# Substitutions in a minibinder against Papilio ommochrome-binding protein

The starting design was a 63-residue minibinder modelled against ommochrome-binding protein from Papilio, with its fourth strand paired to a strand near the end of the target chain. Structures and outcomes alike were computed, so every change in binding is a prediction and none was measured.

Target sequence, possibly one domain of the protein: MFYKDGLYYSTYPKEEAYFFKDGVYNRIEELKDTRAMLIALDDNKNIYFSNSSGLFKYNKSNKEILTLGVDVVNGMNSDANGKLYFTSPNGIFRINDKLNTIERLVTLENVYGAAIEKDGSVLCGTDEGIIRFKKSDKCKL

Starting design: MSIFSRVRRAAAEALANGENEVRLELDDEDDVVEAAAEIDENGRTIFHFRRKDGSFFEVELLQ

Predicted structure:
Amino acid sequence: MFYKDGLYYSTYPKEEAYFFKDGVYNRIEELKDTRAMLIALDDNKNIYFSNSSGLFKYNKSNKEILTLGVDVVNGMNSDANGKLYFTSPNGIFRINDKLNTIERLVTLENVYGAAIEKDGSVLCGTDEGIIRFKKSDKCKL
Amino acid sequence: MSIFSRVRRAAAEALANGENEVRLELDDEDDVVEAAAEIDENGRTIFHFRRKDGSFFEVELLQ
């Protein structure tokens, strides 16, 4: 997962988190022993990660891991402004990083990965193909 | 079944009947109360949804 000028990822099978920038691999010590699979950052450089137990936030201020109460995360990414989105099997969600709460944006079935476009649209894979979800300011109806 | 899947199914049936638009009145999860689908001349399918609070969202099918 790219954020500004580097790549955040985890390894298999050790599930160790790394940040790659300028040809250098750096272990993310804050995520040691978390077995993180998906990693994303918000605009304040807080670290969000998922594992087999759910979705979590690493709070840099108190160095504690907060559970966000989500069971399954299939994809996670941030937009250009550092706002975080994730997908589960039943929807597309946004993280409220001030309240540490989860907002459901839409209910969908069999949703996989997510990518965020420059305009804030969410691209995601489903069993029925790739879709683009977008909040709209104009009524076509 | 999600509201998107239901609207997609209705749109596919309309296309099979030679139509390129379908509209539905709904009351369902995500507070969607109205939906429409359009299929342009290039085969692009766009779904439009209106919620109870007056907000809108779109789902576009990509190849």
């Amino acid at each position: 997962m790219f954020y500004k000028d580097g790549l955040y990822y985890s390894t298999y099978p050790k599930e160790e988190a790394y940040f790659f920038k300028d040809g250098v691999y750096n272990r993310i010590e804050e995520l040691k022993d978390t077995r993180a699979m998906l990693i994303a950052l918000d605009d304040n450089k807080n670290i969000y990660f998922s594992n087999s137990s759910g979705l979590f936030k690493y709070n840099k201020s108190n160095k504690e891991i907060l559970t966000l109460g989500v069971d399954v995360v299939n994809g996670m990414n941030s937009d250009a402004n550092g706002k975080l989105y994730f997908t589960s099997p039943n929807g597309i969600f946004r993280i409220n990083d001030k309240l540490n709460t989860i907002e459901r944006l839409v209910t969908l079935e069999n949703v996989y990965g997510a990518a965020i476009e420059k305009d804030g649209s969410v691209l995601c894979g489903t069993d029925e193909g790739i879709i683009r979800f977008k909040k709209s300011d104009k009524c076509k109806l | 079944m999600s509201i998107f899947s239901r609207v997609r199914r209705a749109a596919a049936e309309a296309l099979a009947n030679g139509e390129n638009e379908v509209r539905l009145e709904l009351d369902d999860e995500d507070d969607v109360v109205e939906a429409a689908a359009e299929i342009d001349e290039n085969g692009r399918t766009i779904f439009h949804f209106r919620r109870k609070d007056g907000s809108f969202f779109e789902v576009e099918l990509l190849q």

Binder residues F56, E58, E60 and L62 formed a ladder of backbone hydrogen bonds with target S136, K134, R132 and I130, respectively. Between these rungs, F57 lay against target V106 and F133, and V59 against target I131. The binder's N-terminus and first helix met target T107, L108, E109 and E128, while its other strands reached target L141. Throughout, residues numbered up to 63 belong to the binder and higher numbers to the target. The starting design served as the first baseline.

## 1. F57->D and L62->A

F57 had contacted target V106 and F133, and L62 had covered target I130, I131 and R132. Predicted affinity decreased sharply, and the variant could not be placed reliably. Loss of nonpolar surface from the pairing strand was the likely cause, although the two substitutions were not separated.

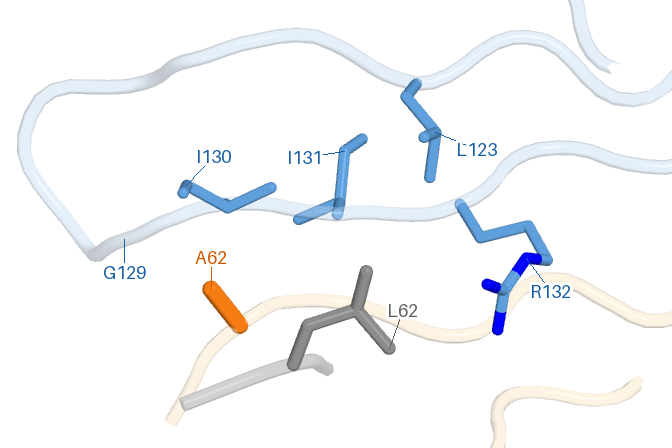
L62->A overlaid on the baseline pose near target I130, I131 and R132, with the old side chain gray, the new one orange and target residues blue. These views use one predicted model apiece and draw its polar contacts as dashes; only those that persist from model to model count as bonds in the text.

## 2. F57->Y and L62->Y

Tyrosine replaced both F57, beside target V106 and F133, and L62, beside target I130 to R132. The variant ranked lower than the baseline. No dependable binding mode emerged; one of the new hydroxyls may have suited its largely nonpolar surroundings poorly.

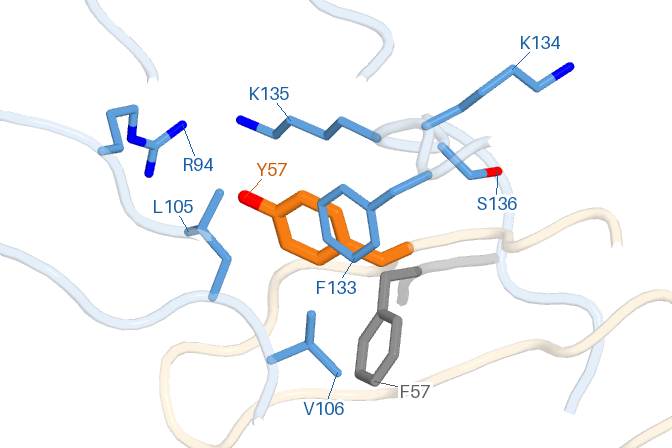
F57->Y beside target V106 and F133.

## 3. D30->Y and E60->Q

Loop residue D30 had touched target V106 and hydrogen-bonded to T107, while E60 had formed a salt bridge with target R132. The pair was predicted to be deleterious. The pose was uncertain, but removing either carboxylate could have cost a polar anchor.

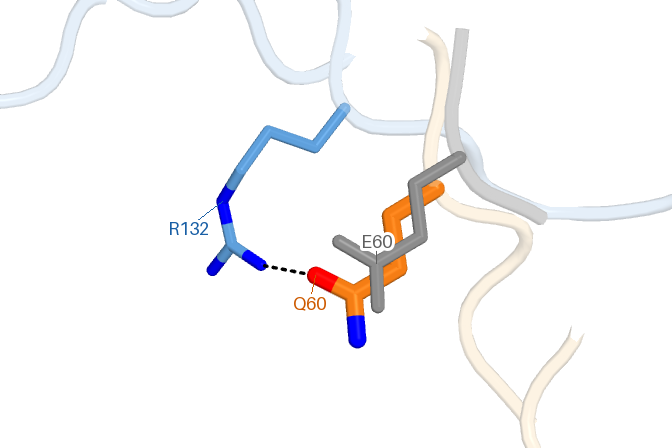
E60->Q next to target R132.

## 4. F4->Y

In the first helix, F4 had rested against target L108. Predicted affinity increased, and this variant became the baseline. Y4 kept the L108 contact, while binder S2 exchanged a packing contact with target E109 for an additional hydrogen bond. Tyrosine may suit a partly exposed site, though no direct partner for its hydroxyl was evident.

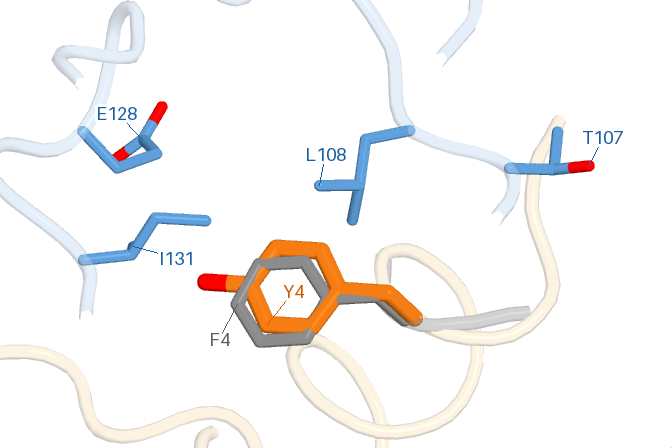
F4->Y among target T107, L108, E128 and I131.

## 5. F56->D and E58->T

F56 and E58 had paired through their backbones with target S136 and K134, and F56 also touched S136 and C139. Together the substitutions were expected to enhance affinity, and both were carried forward. The backbone bonds persisted, D56 still reached C139, and binder R50 gained contact with target L141 as R23 lost it. Threonine's preference for strands, or aspartate's charge near a lysine-rich target segment, may have helped.

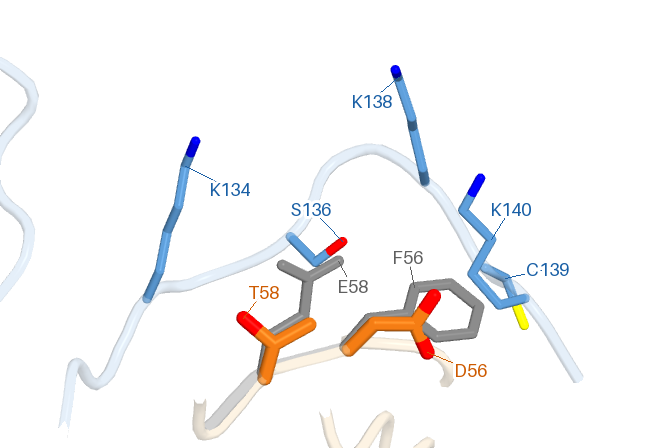
F56->D and E58->T along target K134, S136 and C139.

## 6. Y4->L and L61->F

Y4 had contacted target L108, and L61 in the fourth strand had adjoined target E128 and G129. Predicted affinity decreased. L4 reached target L108, T126 and E128, F61 met E128 and I131, and binder R8 and E38 gained polar contacts. However, S2 lost its contacts along target T107 to E109, which may have outweighed those gains.

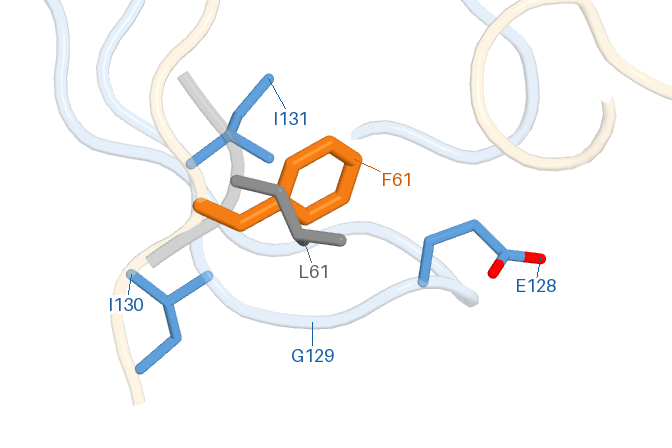
L61->F near target E128, G129 and I131.

## 7. R51->H and Q63->P

R51 in the third strand had hydrogen-bonded to the backbone of target L105, whereas terminal Q63 had no consistent partner. This variant ranked far lower. H51 bonded to the backbone of target R104 instead while touching L105, and binder D30 lost its V106 contact and its bond to the T107 backbone. That rearrangement, or proline's constraint on the end of the pairing strand, could have been responsible.

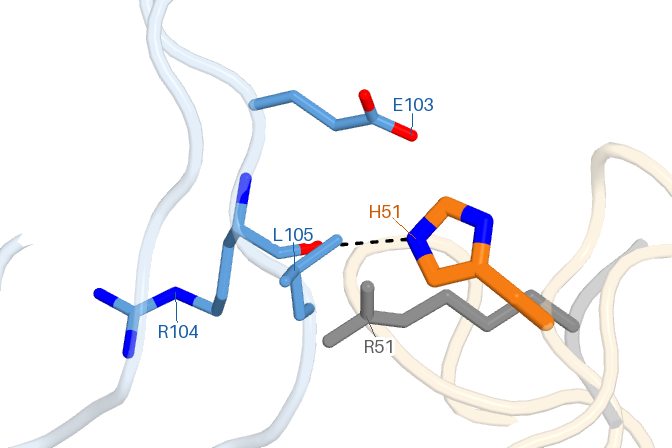
R51->H near target R104 and L105, with the baseline binder overlaid on the new pose.

## 8. L62->Q

L62 had paired with the backbone of target I130 and lain across I130 and R132. This single substitution was predicted to be strongly deleterious, leaving no well-defined complex. Because glutamine can make the same backbone bonds, the result suggested that this position needed a nonpolar side chain.

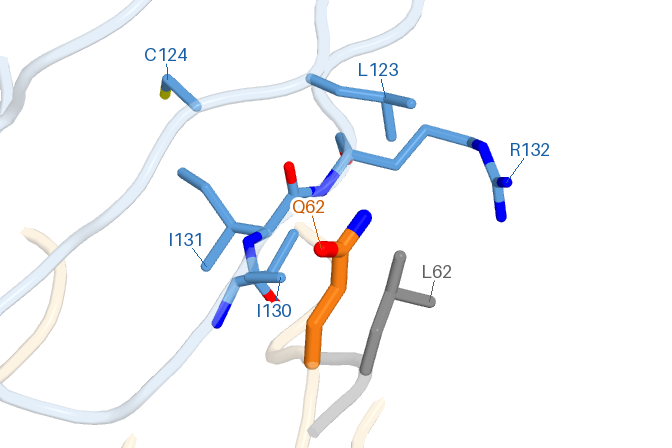
L62->Q overlaid on the baseline pose beside target L123, I130 and R132.

## 9. A36->T

A36 in the second strand had touched target L141. A large decrease in predicted affinity followed, and the binder's position became uncertain. The larger, branched and more polar threonine may have fitted poorly in the space beside that leucine.

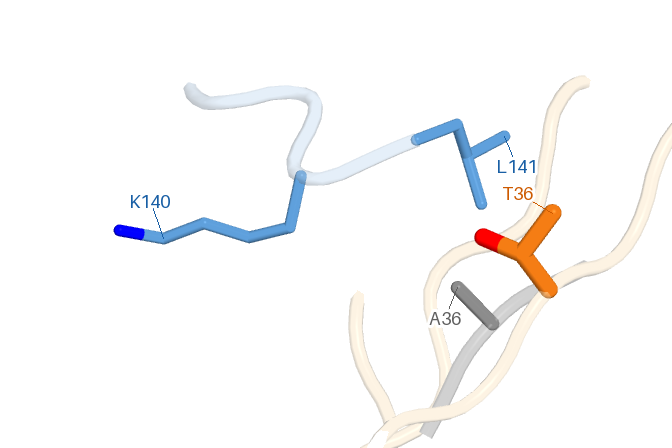
A36->T overlaid on the baseline pose near target K140 and L141.

## 10. Y4->E and T58->V

Y4 had leaned on target L108, and T58 had paired with the backbone of target K134. The combination was expected to reduce affinity greatly. No reliable arrangement was obtained. Replacing a ring with a charge beside leucine was a plausible penalty, but a contribution from V58 could not be excluded.

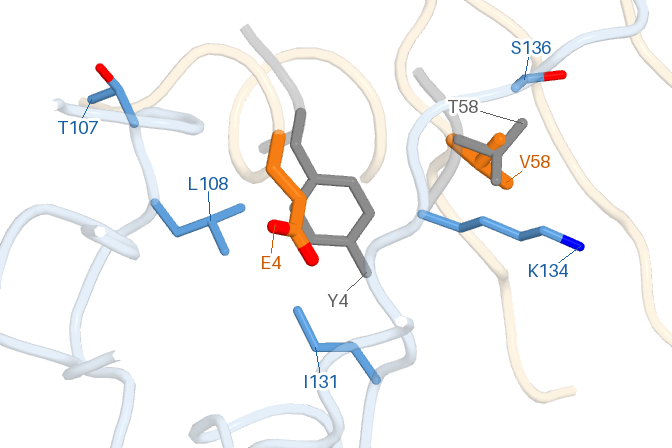
T58->V and Y4->E overlaid on the baseline pose, with target K134, S136 and L108.

## 11. T58->V and L61->H

T58 had formed the rung to target K134, while L61 had contacted target E128 and G129. The variant ranked far below the baseline and lacked a trustworthy pose. Valine had now appeared in two unfavorable pairs, so the threonine hydroxyl may have mattered, although polar histidine at position 61 could equally explain this result.

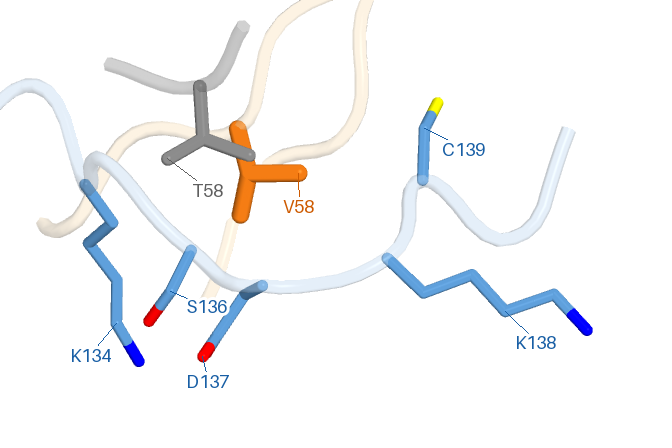
T58->V beside target K134 and S136.

## 12. M1->E and F57->Y

M1 had only grazed target E109, whereas F57 had sat against target V106 and F133. The pair was predicted to be beneficial and entered the baseline. E1 remained peripheral, Y57 kept both partners, and binder D30 lost its V106 contact and its bond to the T107 backbone. These contacts did not explain the gain, but the tolerance of Y57 pointed to Y62 as the likelier liability in variant 2.

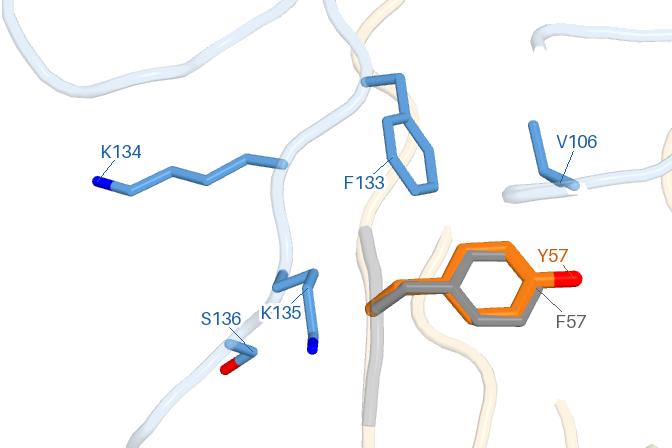
F57->Y with target V106, F133 and K135.

## 13. S5->Y and T58->Y

S5 in the first helix had hydrogen-bonded to target E109, and T58 to the backbone of target K134. Predicted affinity decreased steeply, and the complex could not be modelled with confidence. Tyrosine may have been too large to reproduce serine's short-range bond, though its effect at position 58 remained unresolved.

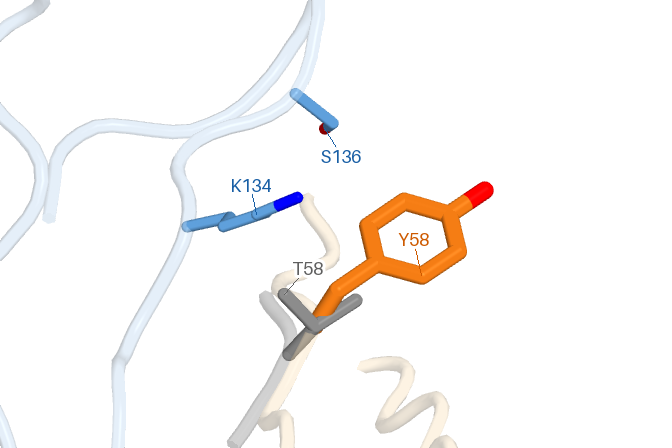
T58->Y near target K134 and S136.

## 14. V59->I and L62->F

V59 had contacted target I131, and L62 had spanned target I130 and R132. The variant ranked higher and became the baseline. Both new residues retained those partners, and Q63 gained a hydrogen bond to the backbone of target E128, although S2 lost contact with target L108 and R50 with C139. The larger nonpolar side chains probably covered the target strand more fully, but neither could be credited alone.

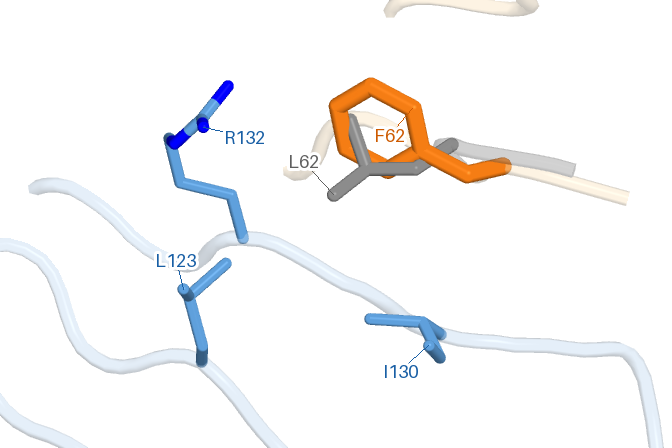
L62->F beside target L123, I130 and R132.

## 15. S2->T and L61->Y

S2 had touched target T107 and hydrogen-bonded to E109, while L61 had met target E128, G129 and I131. These substitutions were predicted to be highly deleterious. T2 merely touched E109, binder S5 also lost its bond to that residue, and Y61 no longer contacted G129. New contacts from Y4, I59 and F62 apparently did not compensate for the lost E109 bonds.

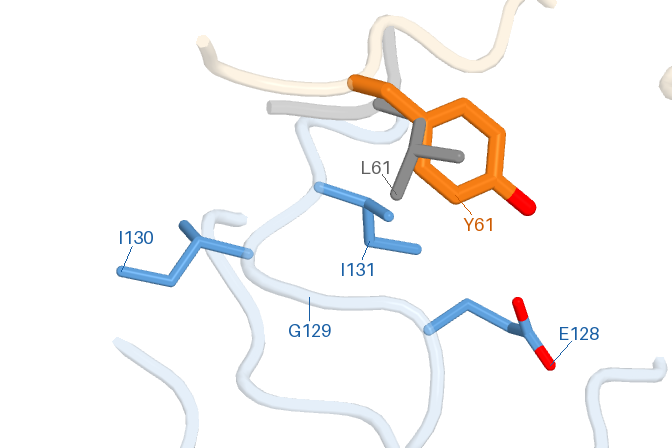
L61->Y among target E128, G129 and I131.

## 16. Y4->F and E25->P

Y4 had lain against target L108, while E25 in the first strand had no persistent target contact. The variant ranked lower. F4 retained L108, and binder E29 and D30 gained contacts around target V106 and T107, but Q63 lost its bond to E128. The result agreed with the preference for tyrosine in variant 4, although proline may also have disturbed the binder's sheet.

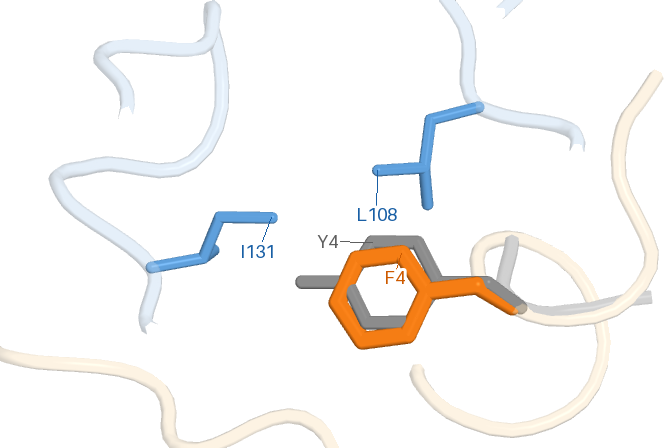
Y4->F near target L108 and I131.

## 17. L61->Y and Q63->N

L61 had contacted target E128, G129 and I131, and Q63 had bonded to the E128 backbone. The pair was expected to reduce affinity substantially. Y61 kept only I131, the shorter N63 scarcely reached E128, and S2 lost its hold on target T107 and E109. As in variant 15, Y4 gained a bond to the T107 backbone, suggesting that a ring at position 61 repositioned the binder's N-terminal segment.

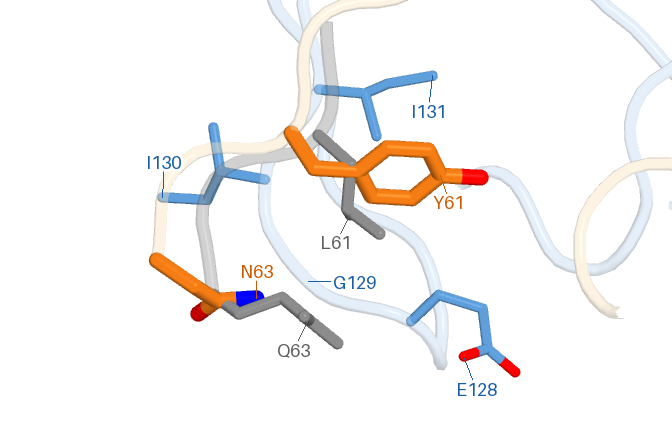
L61->Y and Q63->N along target E128 to I131.

## 18. H48->N and R50->W

In the third strand, H48 had touched target L141, and R50 both K140 and L141. Predicted affinity decreased markedly. Neither replacement held a stable target contact, and the binder shifted, gaining a bond from D56 to target S136 while L61 and Q63 parted from E128. The original side chains probably helped to seat the target's tail against the sheet.

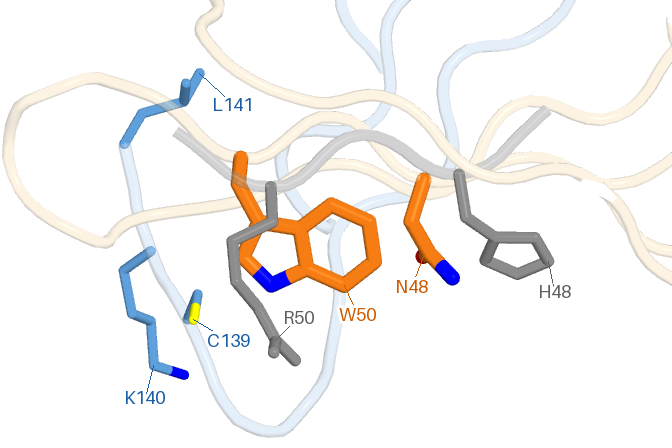
R50->W and H48->N with target C139, K140 and L141.

## 19. A35->V and L61->Y

A35 in the second strand had made marginal contact with target L141, and L61 had adjoined target E128, G129 and I131. The variant ranked much lower. V35 remained marginal, Y61 lost G129, and S2 again separated from target T107 and E109. Recurrence with different accompanying substitutions implicated Y61, although it was never tested alone.

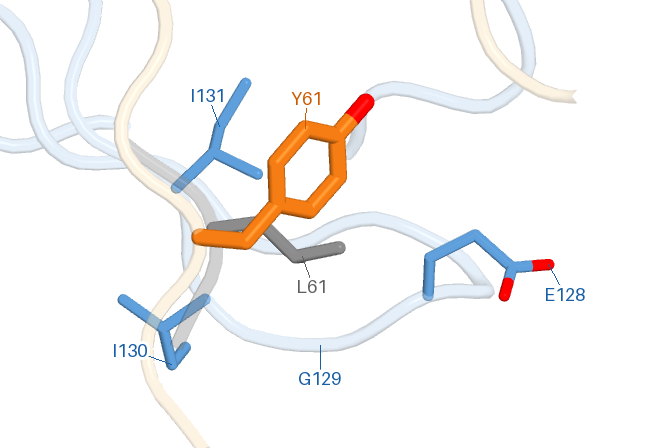
L61->Y beside target E128, G129, I130 and I131.

## Final design and the target's preferences

Variant 14 was the best overall, ranking far higher than the starting design, with a confidently predicted interface. It carried M1->E, F4->Y, F56->D, F57->Y, E58->T, V59->I and L62->F.

Final design: ESIYSRVRRAAAEALANGENEVRLELDDEDDVVEAAAEIDENGRTIFHFRRKDGSDYTIELFQ

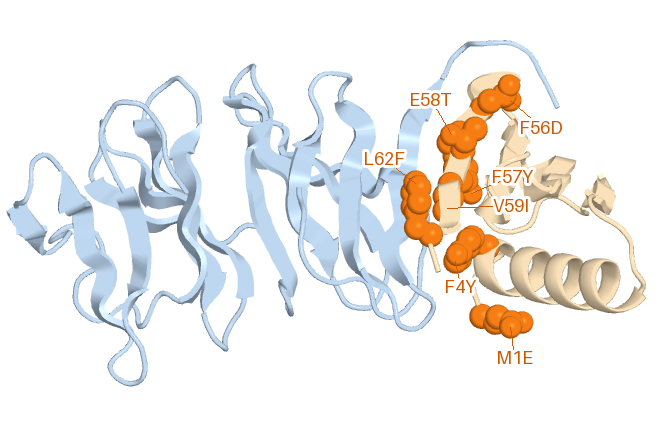
The final complex, with the target pale blue, the binder pale orange and side chains that differ from the start shown as orange spheres.

The predictions favored a binder strand whose positions 56, 58, 60 and 62 paired with the target backbone from S136 to I130. Along it, the preferred designs had an aromatic ring at 57 against target V106 and F133, a branched aliphatic residue at 59 against I131, and leucine or phenylalanine at 62 across I130 and R132. Aspartate at 56 and threonine at 58 were favored as a pair, and E60 kept its salt bridge with target R132.

Around this strand, the predictions favored tyrosine at 4 against target L108, serines at 2 and 5 bonding to E109, and a small alanine at 36 beside L141. The best design also retained H48 and R50 at the target's tail, R51 at the L105 backbone and R8 in a salt bridge with E128.

The predictions argued most directly against polar glutamine at 62 and threonine at 36. Paired substitutions further cautioned against a charge at 4 or 57, valine at 58 and rings at 61. Added contacts elsewhere were not expected to enhance affinity when the binder's N-terminus gave up its hydrogen bonds to target E109.